Scientist: How does a small helical binder hold a site that mixes hydrophobic side chains, exposed backbone and arginine-rich loops? The target is a peroxiredoxin from Betaproteobacteria, and the minibinder has 72 residues.

Target: MDAARPSARLGARPATPGRRRGLSRTRAFRRPGSAVPALSGQKHQLALLLWSVTPEAPERCAAPFVYAAAAGAMDCEVEVHFTGAAVRLLVPGVAESLFGGPGAKKSIAAFMSDASEAGAKFYACPMALLQTGLRDGPFIAAYAGTVGATAFVVKSLDPEWTTLVF

Starting binder: SSILDDYDLTRNERRIVELGAAAFERYFRPPDADELSDAEFDALLREAFVMLVGEGDEPLEEVFIAYVWSQQ

Predicted starting complex, target first:
Amino acid sequence: MDAARPSARLGARPATPGRRRGLSRTRAFRRPGSAVPALSGQKHQLALLLWSVTPEAPERCAAPFVYAAAAGAMDCEVEVHFTGAAVRLLVPGVAESLFGGPGAKKSIAAFMSDASEAGAKFYACPMALLQTGLRDGPFIAAYAGTVGATAFVVKSLDPEWTTLVF
Amino acid sequence: SSILDDYDLTRNERRIVELGAAAFERYFRPPDADELSDAEFDALLREAFVMLVGEGDEPLEEVFIAYVWSQQ
């Protein structure tokens, strides 16, 4: 219900002054008030974009998770962003049956699990989920939600983030 | 000045809102948007935010909606 705020404004109303302002501070605002942690150990941020990864080519699927796991072991903040057909790896049961080459003993699911256990967060492109009919899931436990292209591009333009494309 | 100055936004959050609004106007605004009710337009903005930015950041979504309305 509209809080009887400064006037009967309803946010997002006509272009006149009737717009509603229900927003307080966003969730993650904090002052970096101490320089000491930054001087002693700065956490690096890595975003991996899965562009060419697909269940139809399992030999292409392990590498991003190998790099994500390695980065996590080095205390990087790691995000893996699934686009295109790669979102199908987020469906339970799919990656368990995929192996990256002749004689491979380790499933793609095991590579994904290694990355997740090292702290990597798995995000899906909402457009890719729409186009594959997967918006309602189900998803593996490591799935952390959606990140759209605008949000990813903003991250890729931020010098505090390193992006890699697979 | 922009209404975004009234919000406590990080640099990236501000970029998301500004670039998302531009993308909305170029790629998501239907030709008949002026005929939509306010509720229908709000629903369009929420879907655009989900597609451009993602789900789960309700405070930022509300800033986005307010910003697009301020530009109408």

Colleague: It has to cover nonpolar surface while giving any buried polar groups a partner. All structures and binding outcomes here are computational estimates, and none has been measured.

Scientist: My budget only covers mutations that improve binding. Does Val53→Tyr qualify?

Colleague: It doesn't; predicted binding drops sharply. Val53, in the binder's second helix, makes a backbone-to-backbone hydrogen bond with target Gly148. With tyrosine, no reliable binding arrangement emerges. The large ring may be awkward where the backbones approach so closely.

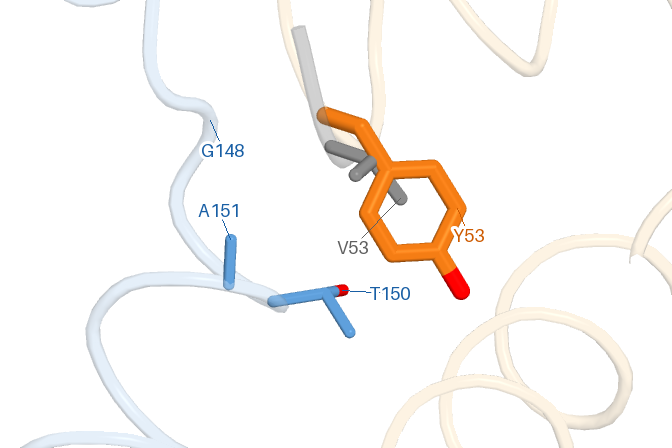
Val53→Tyr overlaid on the earlier pose, with the old side chain gray, the new one orange, and target Gly148, Thr150 and Ala151 blue. The close-ups each come from a single predicted structure, whose polar contacts are dashed; a bond that most other predictions lack is treated as absent in the text.

Scientist: Does Arg15→Met make a better binder?

Colleague: Yes, it is predicted to. Arg15, in the first helix, rests against target Val154; methionine also reaches target Leu157, and probably suits that nonpolar pair better. The binder shifts, losing its Arg11 salt bridge to target Asp158 and its Met51 contact with target Leu130. This variant becomes the parent sequence, on which further mutations are made.

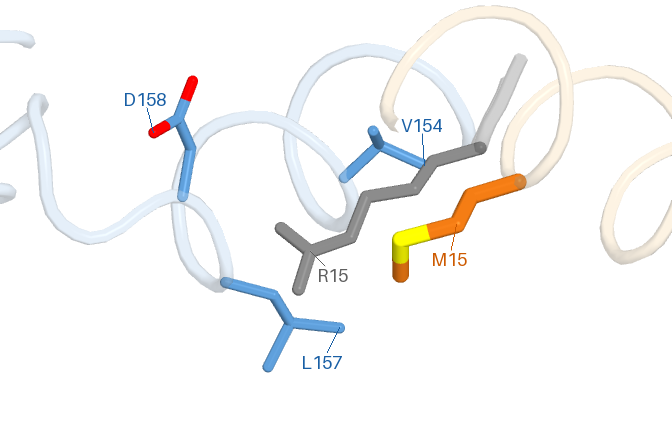
Arg15→Met beside target Val154, Leu157 and Asp158.

Scientist: True or false: Asn12→Arg, Met51→Ile and Gln72→Trp together strengthen binding.

Colleague: False; modelled binding gets much weaker. Binder Asn12 touches target Val154 and hydrogen-bonds to target Asp158, binder Met51 lies against target Pro126, Met127 and Arg135, and the binder's terminal Gln72 only grazes the surface. The variant cannot be placed confidently, and no single mutation can be blamed.

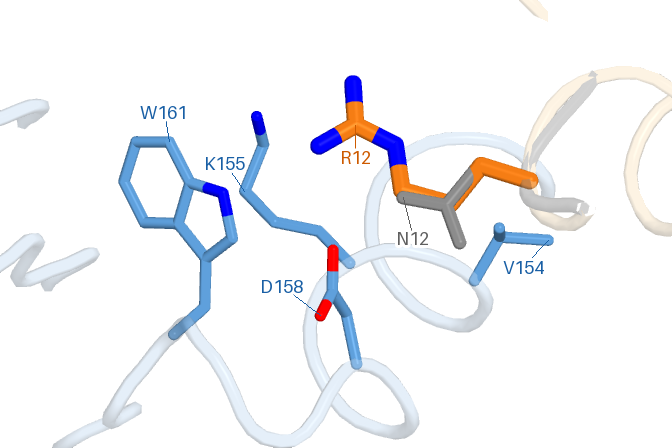
Asn12→Arg overlaid on the earlier pose, near target Val154, Lys155, Asp158 and Trp161.

Scientist: I'm worried that Leu19→Gly, Val50→Asn and Ala66→Lys might wreck binding. Should I be?

Colleague: Yes, binding is predicted to worsen greatly. Binder Leu19 brushes target Thr150 and Val154, binder Val50 brushes target Pro126 and Arg135, and binder Ala66 has no lasting contact. No dependable pose remains. Losing nonpolar side chains and putting glycine in a helix might destabilize the binder itself.

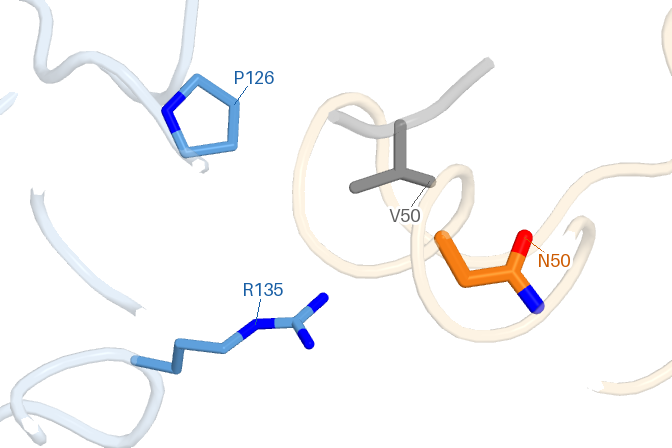
Val50→Asn overlaid on the earlier pose, near target Pro126 and Arg135.

Scientist: Any binding benefit from Leu36→Glu?

Colleague: None; it's a predicted liability. This loop leucine hydrogen-bonds through the backbone with target Arg9. With glutamate, the binder shifts and that bond disappears. The backbone atoms are the same, so the effect is probably indirect, perhaps through loop shape.

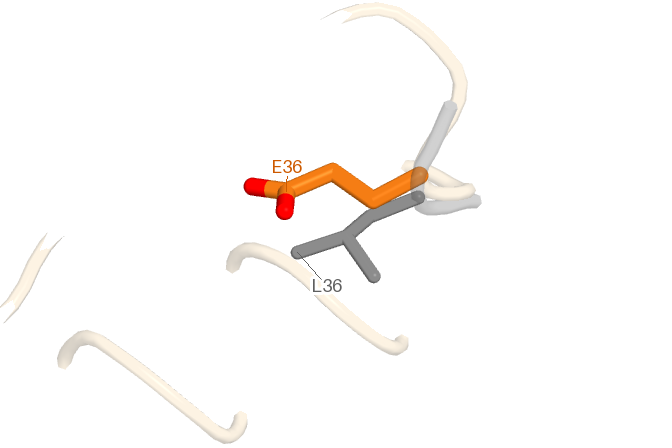
Leu36→Glu, with the old binder overlaid on the new pose.

Scientist: Does the combination of Leu9→Ile, Gly20→Ser and Phe28→Leu qualify for my budget?

Colleague: It qualifies; computed binding goes up, making this the parent sequence. In the first helix, Gly20 only skims target Thr150, whereas serine hydrogen-bonds to it. Binder position 9 has no steady contact either way, and position 28 loses a faint one with target Met127. As the pose shifts, binder Leu19 settles against target Thr150 and Val153, and binder Leu52 trades a backbone hydrogen bond to target Ala151 for another to Thr150. Serine's small polar side chain plausibly helps, but this trial doesn't isolate it.

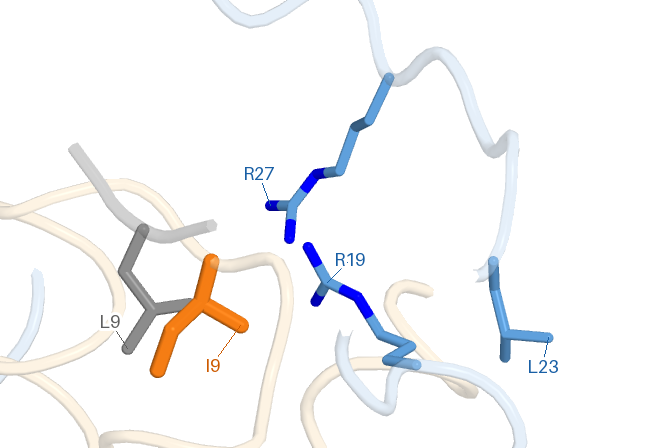
Leu9→Ile near target Arg19, Leu23 and Arg27.

Scientist: Does Val53→Tyr make this new parent sequence a better binder?

Colleague: No, a worse one, by prediction. Tyrosine keeps the backbone bond to target Gly148 and adds packing against target Ala151, but binder Leu19 loses its contact with target Val153. Accommodating the ring seems to cost packing elsewhere.

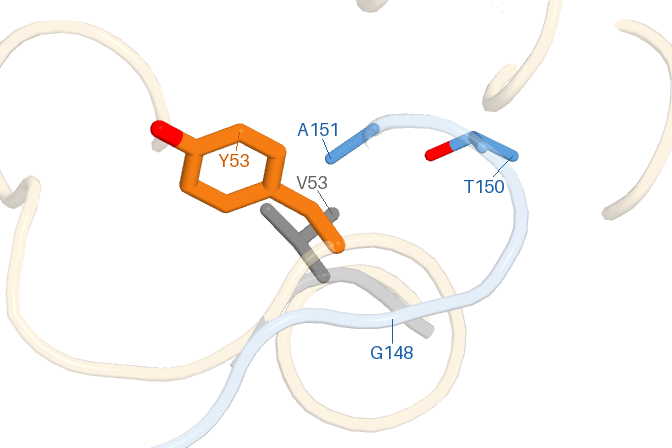
Val53→Tyr beside target Gly148, Thr150 and Ala151.

Scientist: True or false: Tyr7→Glu strengthens binding.

Colleague: False; expected binding gets weaker. This loop tyrosine lies against target Pro17, Arg19 and Arg20. Glutamate hardly reaches Arg19, and the binder adopts a different pose. Opposite charge apparently cannot replace a broad ring against proline and the arginines' long side chains.

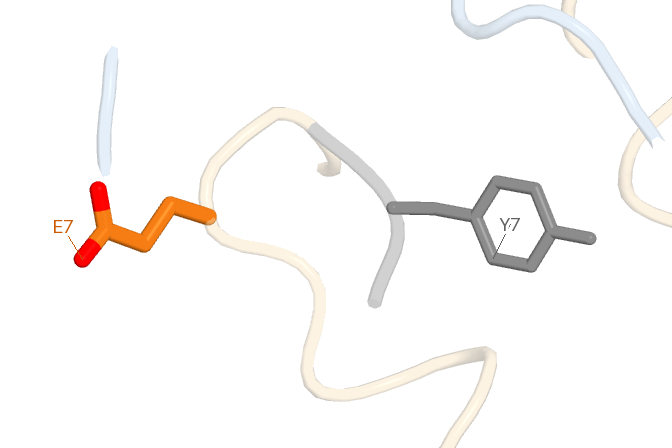
Tyr7→Glu, with the old binder overlaid on the new pose.

Scientist: Should I worry about Asp32→Asn?

Colleague: No, it is predicted to leave binding alone. The pose shifts, but neither residue holds the target from this loop, so the charge seems dispensable. The parent sequence stays as it is.

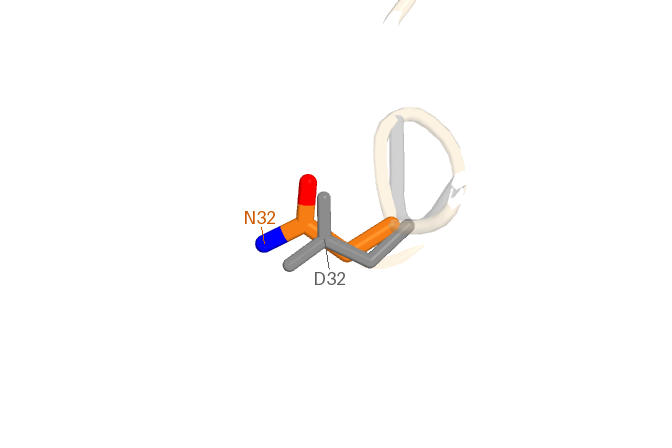
Asp32→Asn, with the old binder overlaid on the new pose.

Scientist: Any benefit from the reversal Ile9→Leu?

Colleague: No predicted benefit, and no harm. Isoleucine has no steady contact in this loop, and leucine just grazes target Arg19. Ile9 stays, though the earlier gain probably comes from Ser20, Leu28 or both.

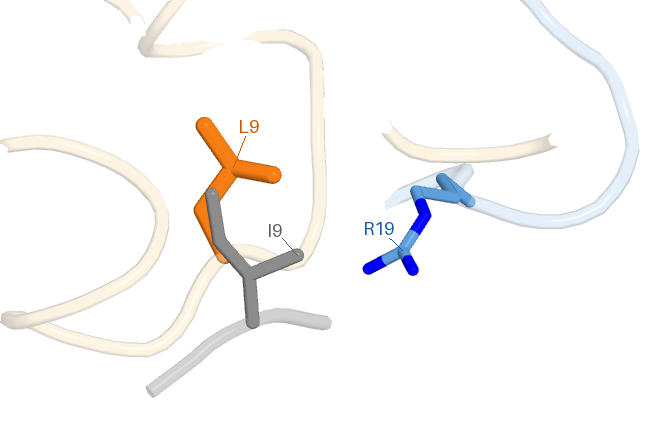
Ile9→Leu near target Arg19.

Scientist: Is a variant with Ser1→His, Val53→Tyr and Gln71→Leu worth paying for?

Colleague: It isn't; predicted binding goes down. Binder positions 1 and 71 lack steady contacts before and after. Tyrosine again keeps the bond to target Gly148 and leans on target Ala151. Given its effect alone, it is the likeliest cause.

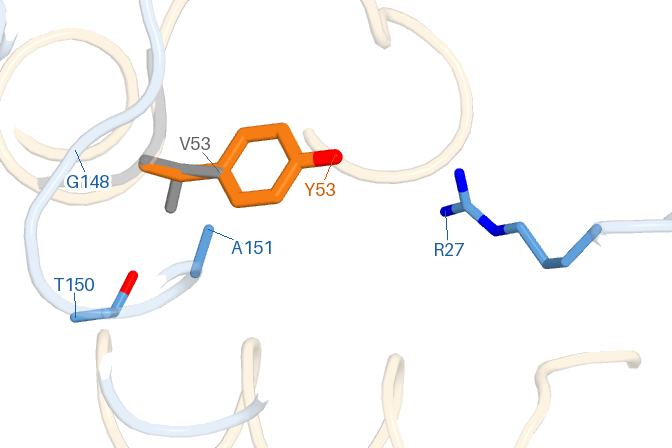
Val53→Tyr with target Arg27, Gly148, Thr150 and Ala151.

Scientist: Do Val50→Thr, Glu62→Val and Ala66→Leu make a better binder?

Colleague: No, the prediction is a worse one. Binder position 50 keeps its light touch on target Pro126 and Arg135. In the third helix, position 62 loses its packing against target Pro17, while the new Leu66 meets target Pro6, and the pose shifts. The added nonpolar contact apparently doesn't compensate, but the three effects cannot be separated.

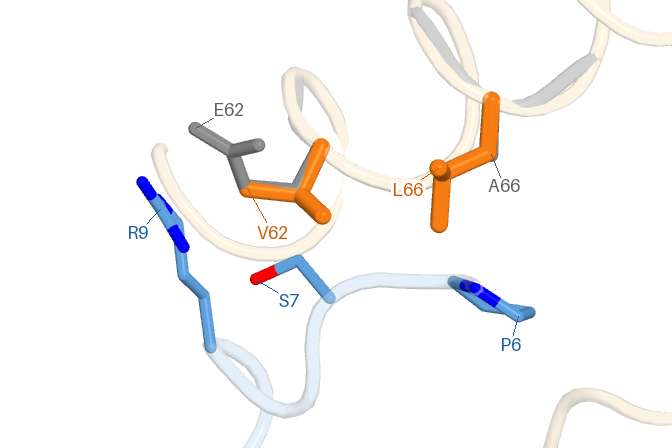
Glu62→Val and Ala66→Leu near target Pro6, Ser7 and Arg9, with the old binder overlaid on the new pose.

Scientist: True or false: Ile65→Val strengthens binding.

Colleague: False; modelled binding is essentially unchanged. Shortening this third-helix side chain shifts the pose and removes a glancing contact with target Arg13, which presumably contributes little.

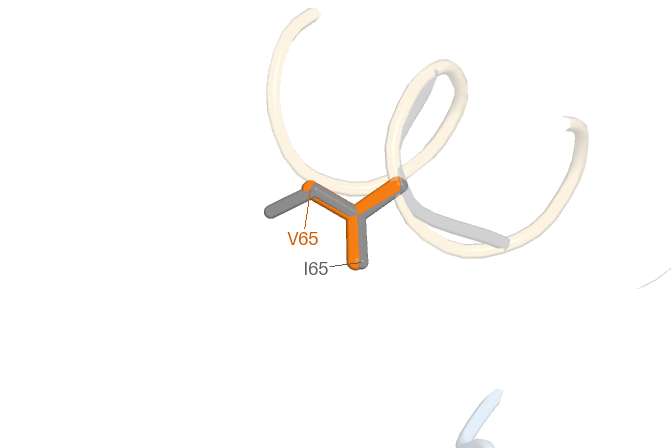
Ile65→Val, with the old binder overlaid on the new pose.

Scientist: Could Glu40→Gln wreck binding?

Colleague: No, computed binding stays about level. Neither residue engages the target from this second-helix position. The shifted pose adds salt bridges from binder Asp8 and Asp38 to target Arg25 and Arg5, respectively. Such pairs may earn little where water competes for them. The parent sequence keeps Glu40.

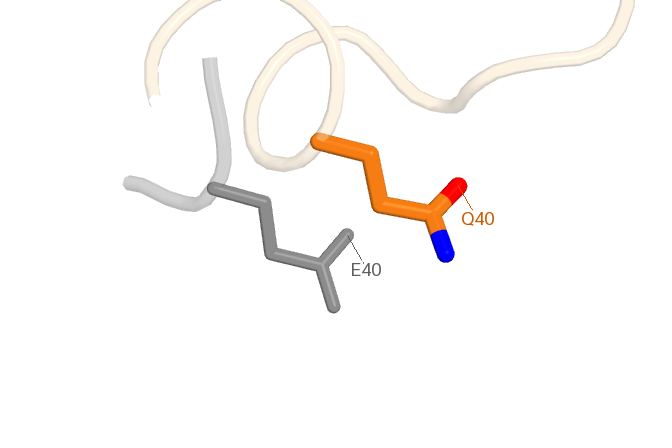
Close-up of Glu40→Gln in the binder.

Scientist: Any binding benefit from Pro59→Glu?

Colleague: Neither benefit nor harm is predicted. Pro59, in the third helix, rests on target Arg19; glutamate instead forms a salt bridge with target Arg27 in a shifted pose. It looks like an even trade, and Pro59 stays.

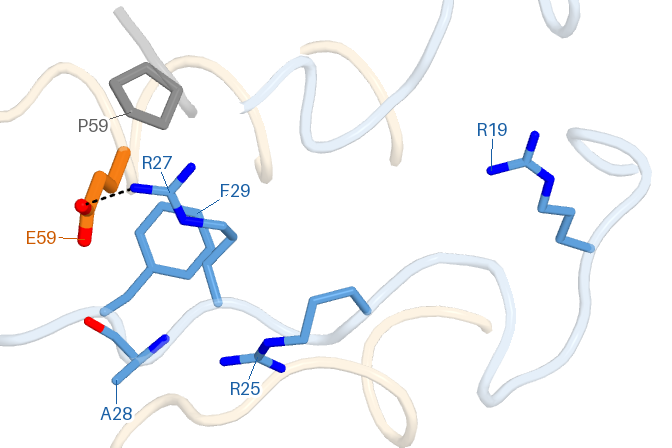
Pro59→Glu with target Arg19, Arg25, Arg27, Ala28 and Phe29.

Scientist: Does Gly54→Pro earn a place in my budget?

Colleague: It doesn't; expected binding falls steeply. Gly54, in the loop just after the second helix, lightly touches target Pro126, Thr146 and Gly148. With proline, no convincing complex emerges. Its ring restricts backbone angles and removes an amide hydrogen, which could disrupt the neighboring backbone bonds to the target.

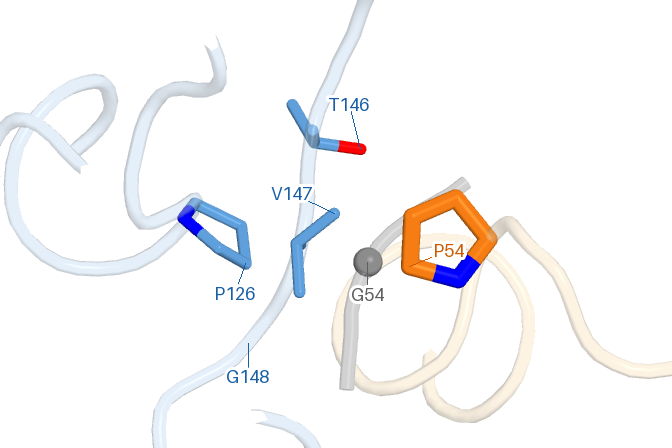
Gly54→Pro near target Pro126, Thr146, Val147 and Gly148.

Scientist: Does Ile16→Ser make a better binder?

Colleague: No, a far worse one is predicted. Ile16, in the first helix, fits against target Ala151 and Val154. Serine only skims them and target Thr150. The pose shifts, and binder Leu19 loses its packing against target Thr150 and Val153. Isoleucine's nonpolar bulk probably seats this whole helix face.

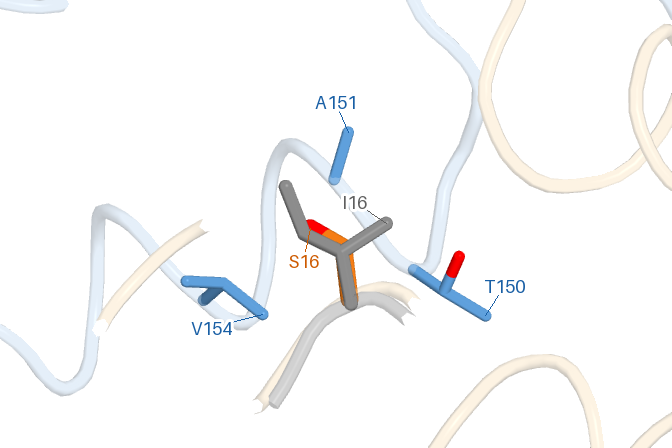
Ile16→Ser beside target Thr150, Ala151 and Val154.

Scientist: Which design comes out best overall?

Colleague: The one carrying Leu9→Ile, Arg15→Met, Gly20→Ser and Phe28→Leu. It is predicted to bind better than the starting design, with a confidently modelled interface.

Final binder: SSILDDYDITRNERMIVELSAAAFERYLRPPDADELSDAEFDALLREAFVMLVGEGDEPLEEVFIAYVWSQQ

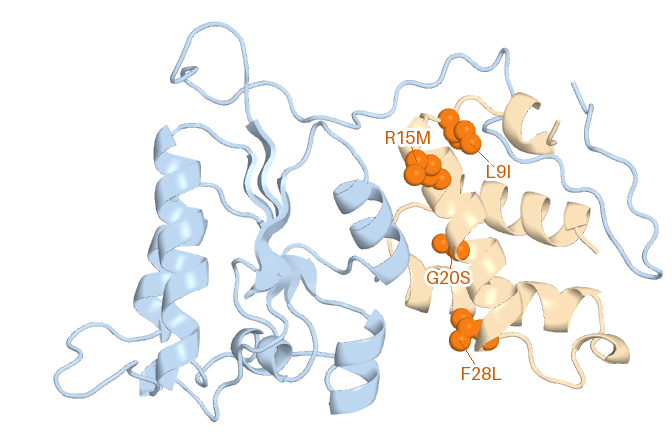
The final complex, with the target pale blue, the binder pale orange and the side chains that differ from the start as orange spheres.

Scientist: So what does this target want from a binder?

Colleague: The predictions favor a nonpolar first-helix face, with binder Met15, Ile16 and Leu19 covering the target helix from Thr150 to Leu157. Small polar residues flank it, with binder Asn12 bonding to target Asp158 and binder Ser20 to target Thr150, though neither is tested alone.

They also favor close backbone hydrogen bonding from binder Leu52, Val53 and Glu55 to the target stretch from Thr146 to Thr150, with binder Met51 against target Pro126, Met127 and Leu130. The target's arginine-rich loop takes aromatic packing from binder Tyr7 and Trp69. Binder Asp42 and Glu47 pair with target Arg13 and Arg135, but extra salt bridges bring no predicted gain.

The predictions argue against tyrosine at binder position 53, proline at 54, a small polar residue at 16, and glutamate at 7 or 36.